# Reading side-chain swaps in a minibinder for a histidine kinase

The target is a histidine kinase from Pseudonocardiaceae.

Target sequence: MSTTPPSGPLPGPPADPPTPEQRHDELLQRIGGLLLDAAPEDFRRIDLLVRMTVAVQDLALTVYRPDGSTPEVLPPEELTAAFQEMRRVLHQPGRGTWFSCRCVVNAPVRIDITYNFDHDPLFSPPVPAADFARDLEVFPRDEVFLPDWLRAKLAEAATEERNA

Starting minibinder: MSLILKYAIMYFFPKTPNAKEEVAEQLQDDSGLIENALNQGLVVEVEVVDKKDYYVLVIKIFKEEPIK

This is the structural model for those sequences.
């Protein structure tokens, strides 16, 4: 728990630790930079779908050129670490963190990102139910914040552990 | 009540002489997005951040969820 930065009419220098909101924004800016560096300079749109638990990281990157072609671009390795940190930054105690997000960069410099906290991320191929149980050890959720699909994964993981 | 971040938009405006006008114009262009979010009962946060080489316009949309 850190104090928030001063909010008065004259903001001080950034000597205080960043707030979670500032950390989110700085990290999103870094993610955008990594995507811009990876894409051809004439890109029109970058579309990144991230599905993630502590055990599994699936990044699907598509880059569109103005002519509609989709050149082969691999996600930079630094993206995985950046999104892992974003999961920590957006973690709310007892409420977990997001399981997927969609990040879209539109030329020239607009970044959109949507975070999925509560819906099944629908890994393809499916991941073991134990991955979700493991994730909730790191990012716990109070029972009221467990959606039904996630409760089902936890029950499945418990059965698998018993039979192993 | 607690706020869950569902969506964020971030625009980068290099600090040219026009940058402040471009920020204002982008806010006008996004007024419909903001109105639609409020009509859905969502919480909207708008911030302009003064960085070394850029103004950064940040729009965040949160869903309110009961604590319990």

Every structure and every effect on binding described here is a computer prediction, not a measurement.

## M10L

The binder's M10 rests against target D25, L28 and Q29, and shares a backbone hydrogen bond with target I111. What happens if it becomes leucine?

The predicted effect is strongly negative, and the binder can no longer be placed reliably on the target. Leucine is also hydrophobic, but it is shorter and branched, so this site may prefer methionine's reach and flexibility.

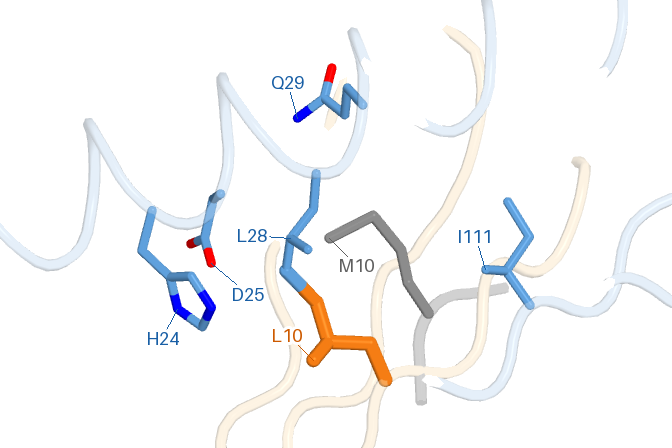
M10L, with the old side chain in gray, the new one in orange, and target H24, D25, L28, Q29 and I111 in blue. The close-ups each come from a single predicted structure, whose polar contacts are dashed; a bond that most other predictions lack is treated as absent in the text.

## L5F

Binder L5 nestles among target H24, L90 and Y115. How does a phenylalanine ring fare there?

It scores below the starting design, and the bound arrangement becomes uncertain. The ring is plausibly too bulky for the space that leucine fills.

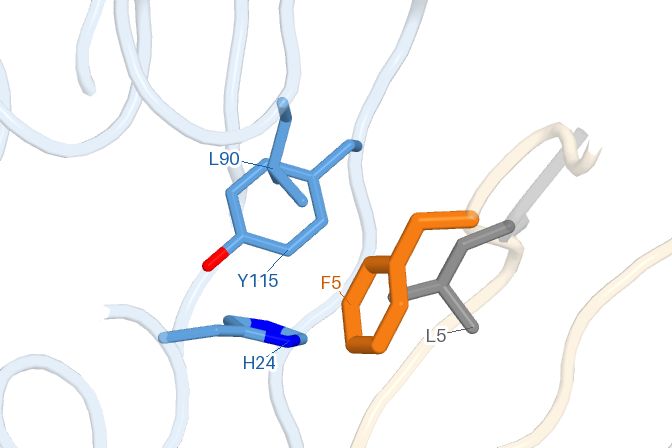
L5F beside target H24, L90 and Y115.

## K6D

Binder K6 pairs its backbone with target Y115 and forms a salt bridge with target D118. What does reversing its charge do?

The predicted effect is negative. No dependable complex emerges, but an aspartate here would probably repel D118.

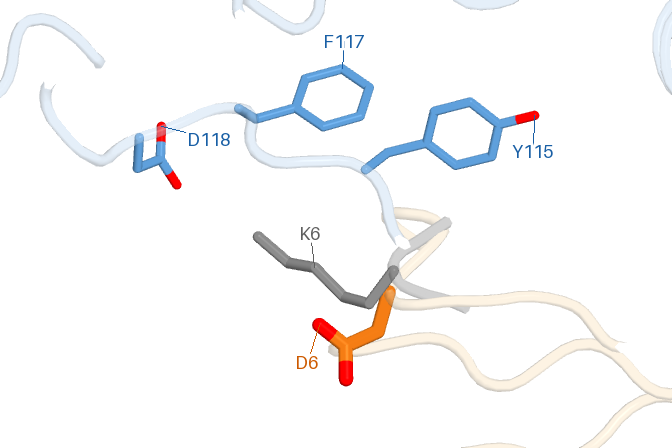
K6D laid onto the earlier design's pose, with target Y115, F117 and D118.

## L5V

Back at binder L5, between target H24, L90 and Y115, what about the smaller valine?

This swap also scores below the start, leaving the binder's placement unsettled. Valine may fall short of those neighbours. Since a larger and a smaller residue both lose, the site seems to select for leucine's size and shape.

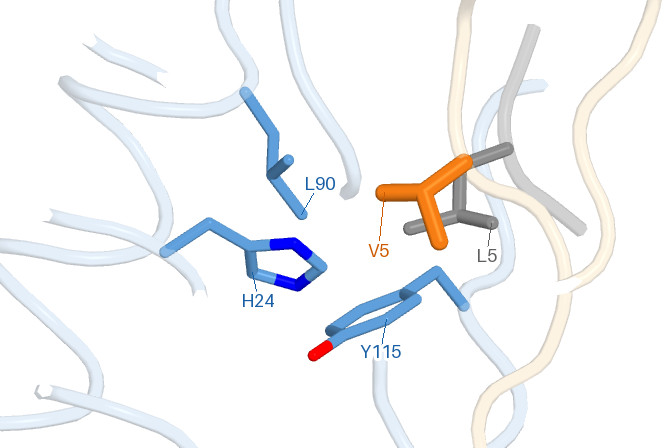
L5V with target H24, L90 and Y115.

## I9K/M10V

Binder I9 lies against target R110 and D112, and binder M10 against target D25, L28 and Q29. What follows when they become lysine and valine?

The pair scores far below the start and yields no trustworthy bound structure. Valine may lack the reach needed at position 10, and lysine may be repelled by R110, but this round cannot divide the blame.

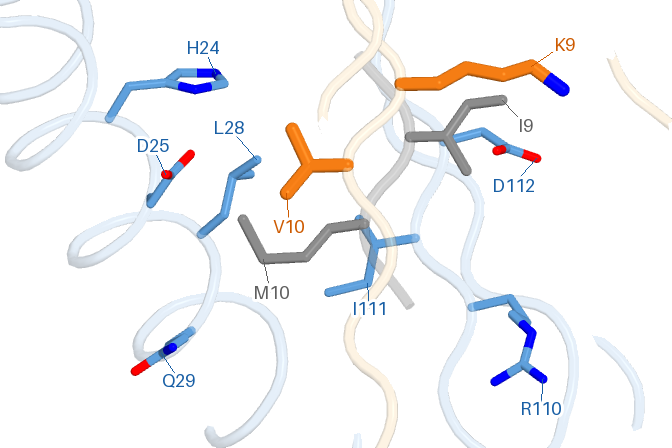
I9K/M10V among target H24, D25, L28, Q29, R110, I111 and D112.

## K6F

Suppose binder K6, the salt-bridge partner of target D118, becomes an uncharged phenylalanine. Which way does the design move?

The predicted effect is large and positive, and K6F becomes the current lead. The backbone bond to target Y115 stays while the salt bridge goes. Elsewhere, binder Y7 loses contact with target I113, and binder E47 is no longer near the like-charged target E21.

These contacts do not readily explain so large a gain. Phenylalanine favors strand conformations, so it may steady the binder strand that pairs with the target.

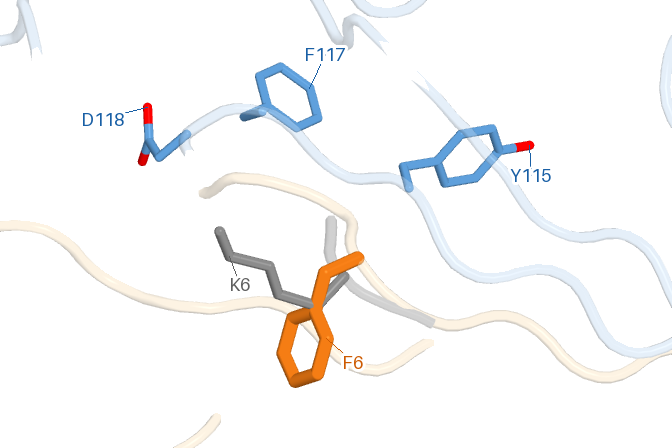
K6F near target Y115, F117 and D118.

## Y7R

In the current lead, Y7 hydrogen-bonds to target D112 and leans on both it and target T114. What does arginine do in its place?

It scores far above K6F alone, making K6F/Y7R the current lead. R7 forms a salt bridge with D112, which apparently outweighs having the positive target R110 close by. Binder Y54 also gains a hydrogen bond to target Q29, while binder F12 loses a backbone bond to target V109.

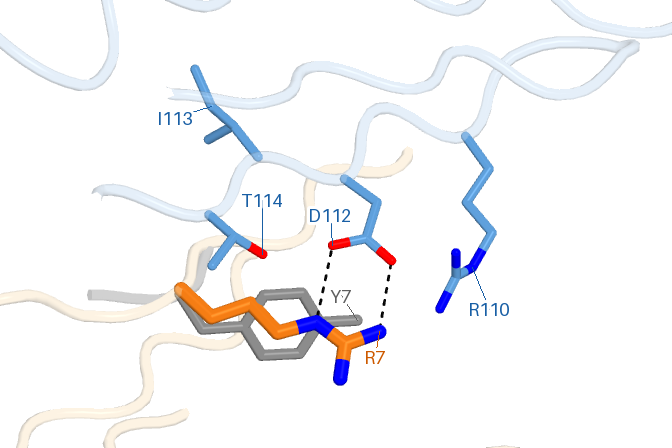
Y7R with target R110, D112, I113 and T114.

## F12V

Binder F12 touches target Q29, V109 and I111. What comes of trimming it to valine?

The predicted effect is about neutral, and the swap is not kept. Of those partners V12 retains only V109, but binder M10 now settles against I111, perhaps making up for the missing ring.

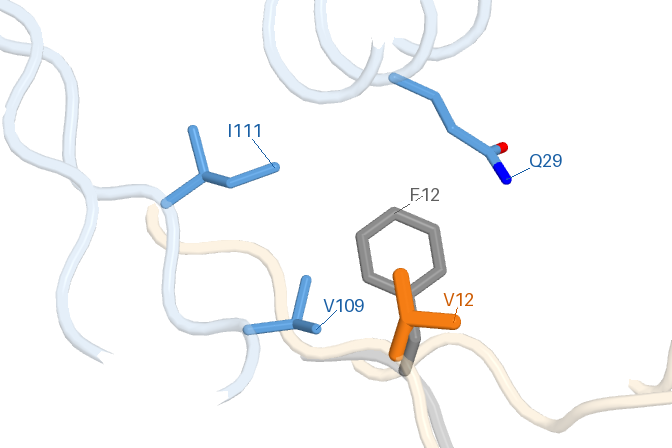
F12V beside target Q29, V109 and I111.

## I67F

In a loop at the binder's end, I67 meets target F145, L146 and P147. How does phenylalanine compare?

It scores level with the current lead, which stands. F67 keeps those neighbours and adds target D118 and V144, so touching more of the target need not improve a design.

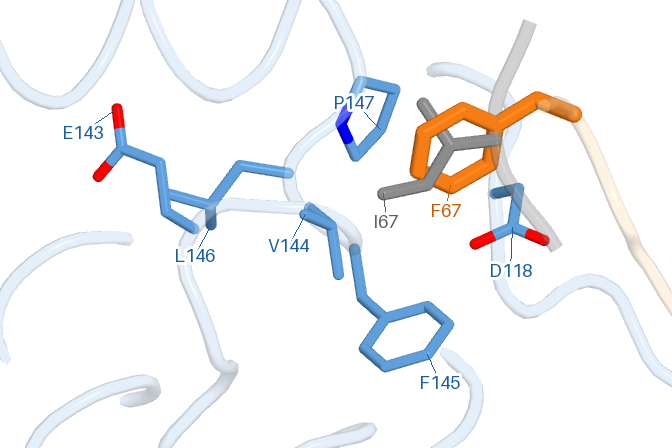
I67F with target D118, E143, V144, F145, L146 and P147.

## A8Y

Binder A8 engages the target through a backbone hydrogen bond with I113. What if its methyl group grows into a tyrosine side chain?

The design falls far below the current lead. Y8 keeps the backbone bond, presses against target H24, D25 and L28, and hydrogen-bonds to D25. However, binder M10 loses target L28 and binder F12 loses target I111. The ring likely wedges against the target helix and displaces better contacts.

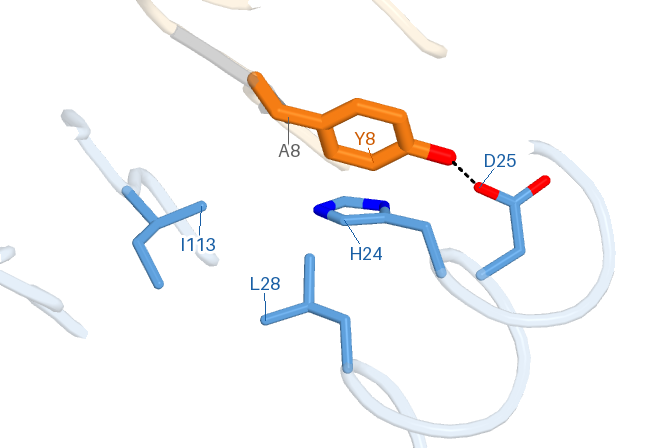
A8Y among target H24, D25, L28 and I113.

## V58R

On the binder's third strand, V58 only grazes target D25. What does an arginine bring?

The prediction hardly changes, so valine stays. R58 lies against D25 and forms a salt bridge with it. Binder K60 already pairs with that aspartate, which may leave little for a second positive charge to add.

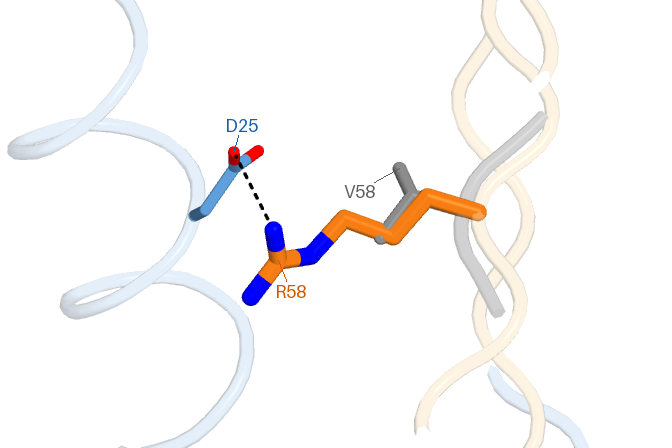
V58R next to target D25.

## Y54F

Binder Y54 hydrogen-bonds to target Q29. What is the effect of removing its hydroxyl?

The variant scores about the same as the current lead and is set aside. F54 makes no lasting contact with the target, suggesting that the hydrogen bond contributes little.

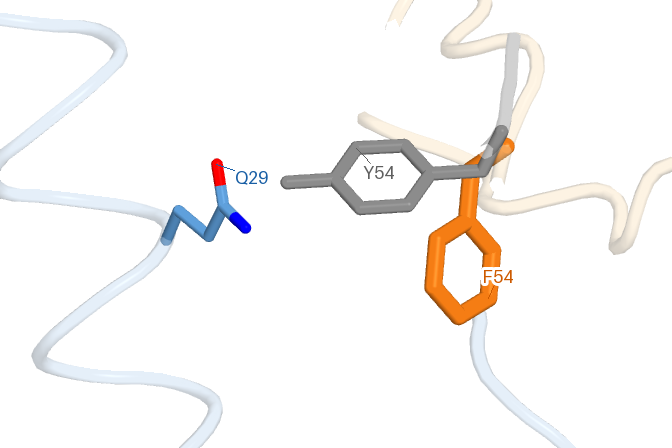
Y54F and target Q29.

## I4W/P66Q

Binder I4 sits against target R95 and F117, while binder P66 just brushes target F145. Where do tryptophan and glutamine take the design?

Together they leave it about where it is, and neither is carried forward. W4 has the same partners as isoleucine, and Q66 has no consistent one. The larger ring seems to find nothing extra to hold.

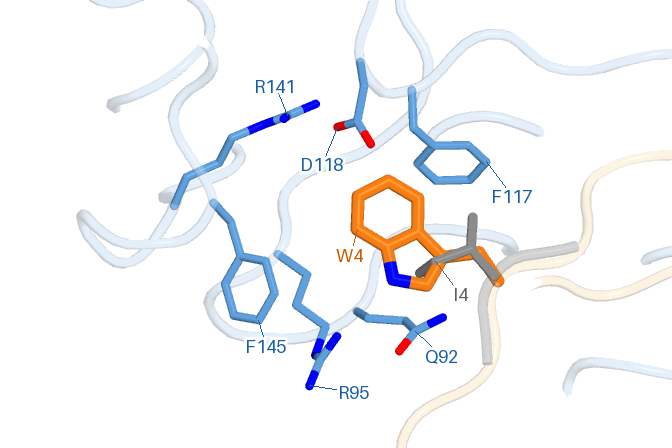
I4W with target Q92, R95, F117, D118, R141 and F145.

## S2R/V56I

Binder S2 hydrogen-bonds to target Q92, and binder V56 has no regular partner on the target. How do arginine and isoleucine fare together?

The predicted effect is positive, and both join K6F/Y7R in the current lead. R2 hydrogen-bonds to the backbone of target P93 and lies along target R95, while I56 lightly touches target Q29. Binder I4 loses R95, and binder Y54 loses its bond to Q29. Arginine's longer reach into the target loop is a plausible cause, but neither swap is tested alone.

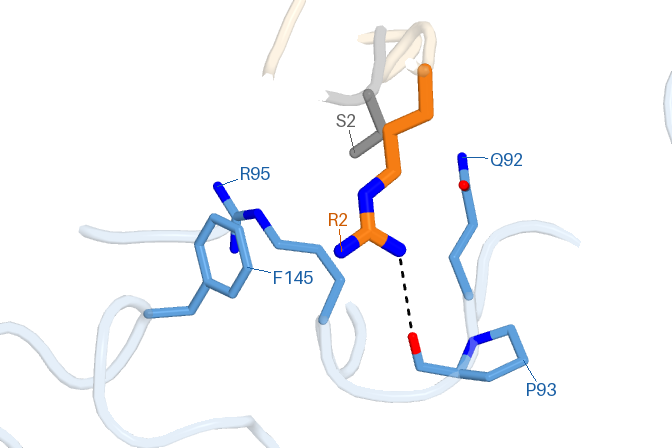
S2R near target Q92, P93, R95 and F145.

## I9Y/F12K

Binder I9 contacts target R110 and D112, and binder F12 covers target Q29, V109 and I111. What happens with tyrosine at 9 and lysine at 12?

This round scores far below the current lead. Y9 keeps both neighbours, whereas K12 holds on to none, and contacts shift at binder R2, I4 and R7. Because valine is tolerated at 12, a charge beside hydrophobic V109 and I111 is a likelier problem than loss of the ring, though Y9 may contribute.

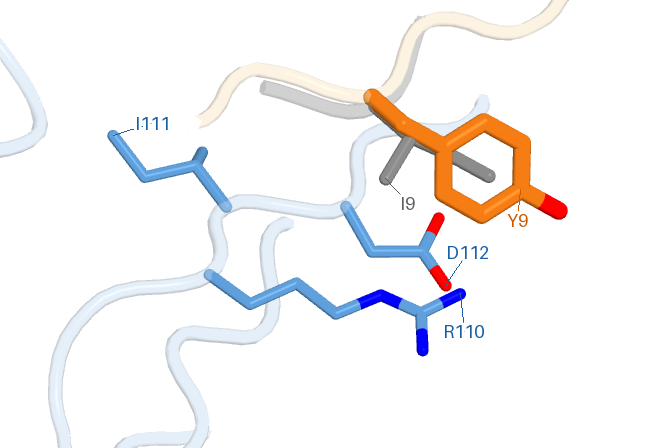
I9Y beside target R110, I111 and D112.

## F6Y/K68Y

Binder F6 pairs its backbone with target Y115, and the binder's terminal K68 skims target D142, V144 and F145. What if both become tyrosine?

There is no appreciable predicted effect, and the current lead is unchanged. Y6 preserves the backbone bond, and Y68 rests on V144 and F145. Position 6 appears to accept either ring, unless the two swaps offset each other.

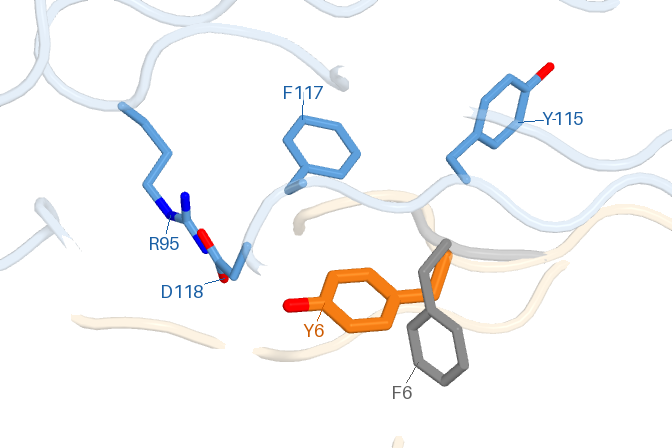
F6Y with target R95, Y115, F117 and D118.

## I9M/M10L

Binder I9 still touches target R110 and D112, and binder M10 spans target D25, L28 and Q29. How does methionine at 9 with leucine at 10 compare?

The predicted effect is negative. M9 keeps only D112, and L10 loses D25 while retaining L28, Q29 and the backbone bond to target I111. Binder Y11 also loses its hydrogen bond to R110. This fits the earlier loss with M10L alone, although the changed background leaves the share of I9M unclear.

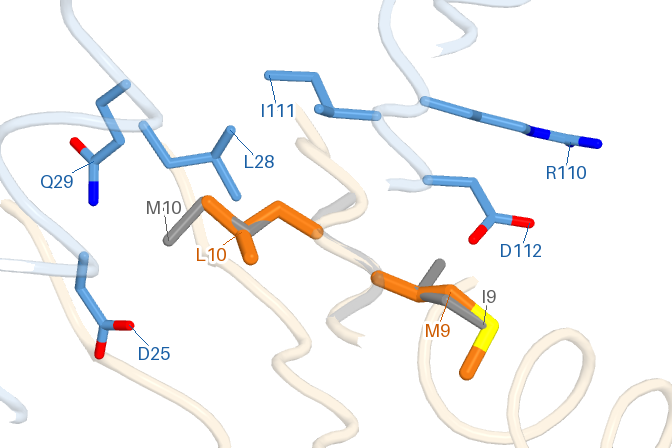
I9M/M10L among target D25, L28, Q29, R110, I111 and D112.

## F12M

What does a flexible methionine do in place of binder F12, against target Q29, V109 and I111?

It scores on a par with the current lead, so phenylalanine remains. M12 touches Q29 and V109 and adds a backbone bond to V109, while binder M10 picks up I111. As with valine, another hydrophobic side chain seems sufficient.

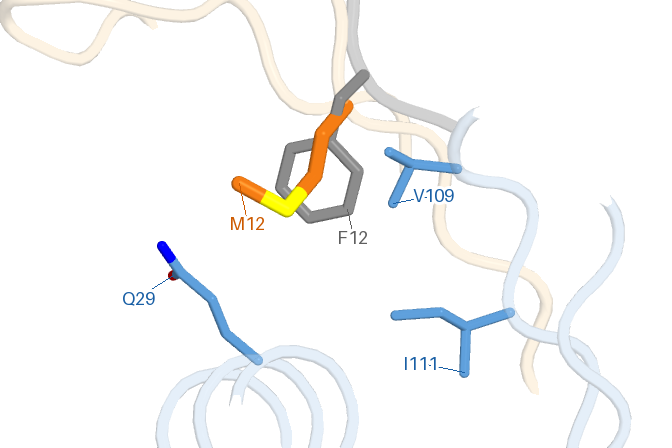
F12M with target Q29, V109 and I111.

## A8M

Binder A8 has just its backbone bond to target I113. How does the design respond to an unbranched methionine here?

It scores below the current lead. M8 keeps that bond and reaches target H24, D25 and L28, but binder M10 loses D25. Like tyrosine, methionine probably competes with M10 for room against the helix.

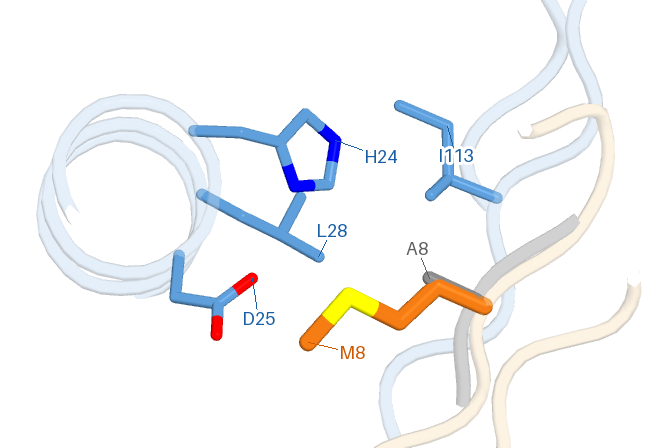
A8M beside target H24, D25, L28 and I113.

## S2R/K6F/Y7R/V56I

The best design of the series carries S2R/K6F/Y7R/V56I. It scores far above the start, and its interface is predicted with confidence.

Final sequence: MRLILFRAIMYFFPKTPNAKEEVAEQLQDDSGLIENALNQGLVVEVEVVDKKDYYILVIKIFKEEPIK

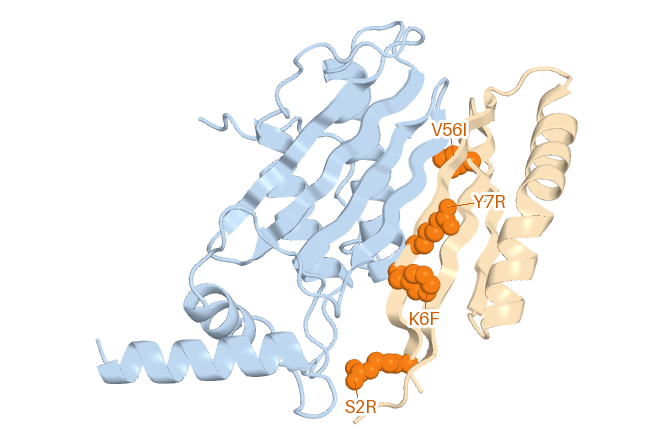
The whole final complex, with the target in pale blue, the binder in pale orange and the side chains that differ from the start as orange spheres.

## What does this target want from a binder?

The predictions favor a binder strand whose positions 6, 8 and 10 pair through the backbone with target Y115, I113 and I111. Where that strand meets the target's helices, fit appears strict. Leucine is preferred at binder position 5, a small alanine at 8 and methionine at 10.

The largest predicted gains come from phenylalanine at binder position 6, where tyrosine also seems acceptable, and from arginine at 7, opposite target D112. Arginine at binder position 2 and isoleucine at 56 help as a pair. Position 12 accepts several hydrophobic residues, and isoleucine is the safest choice at 9, whose replacements are seen only in double swaps.

In the binder, the predictions argue against bulk at 8, shorter branched residues at 10, resizing 5, a negative charge at 6 and probably lysine at 12. Extra contacts from the binder's tail, or a second salt bridge to target D25, bring no clear gain in predicted binding.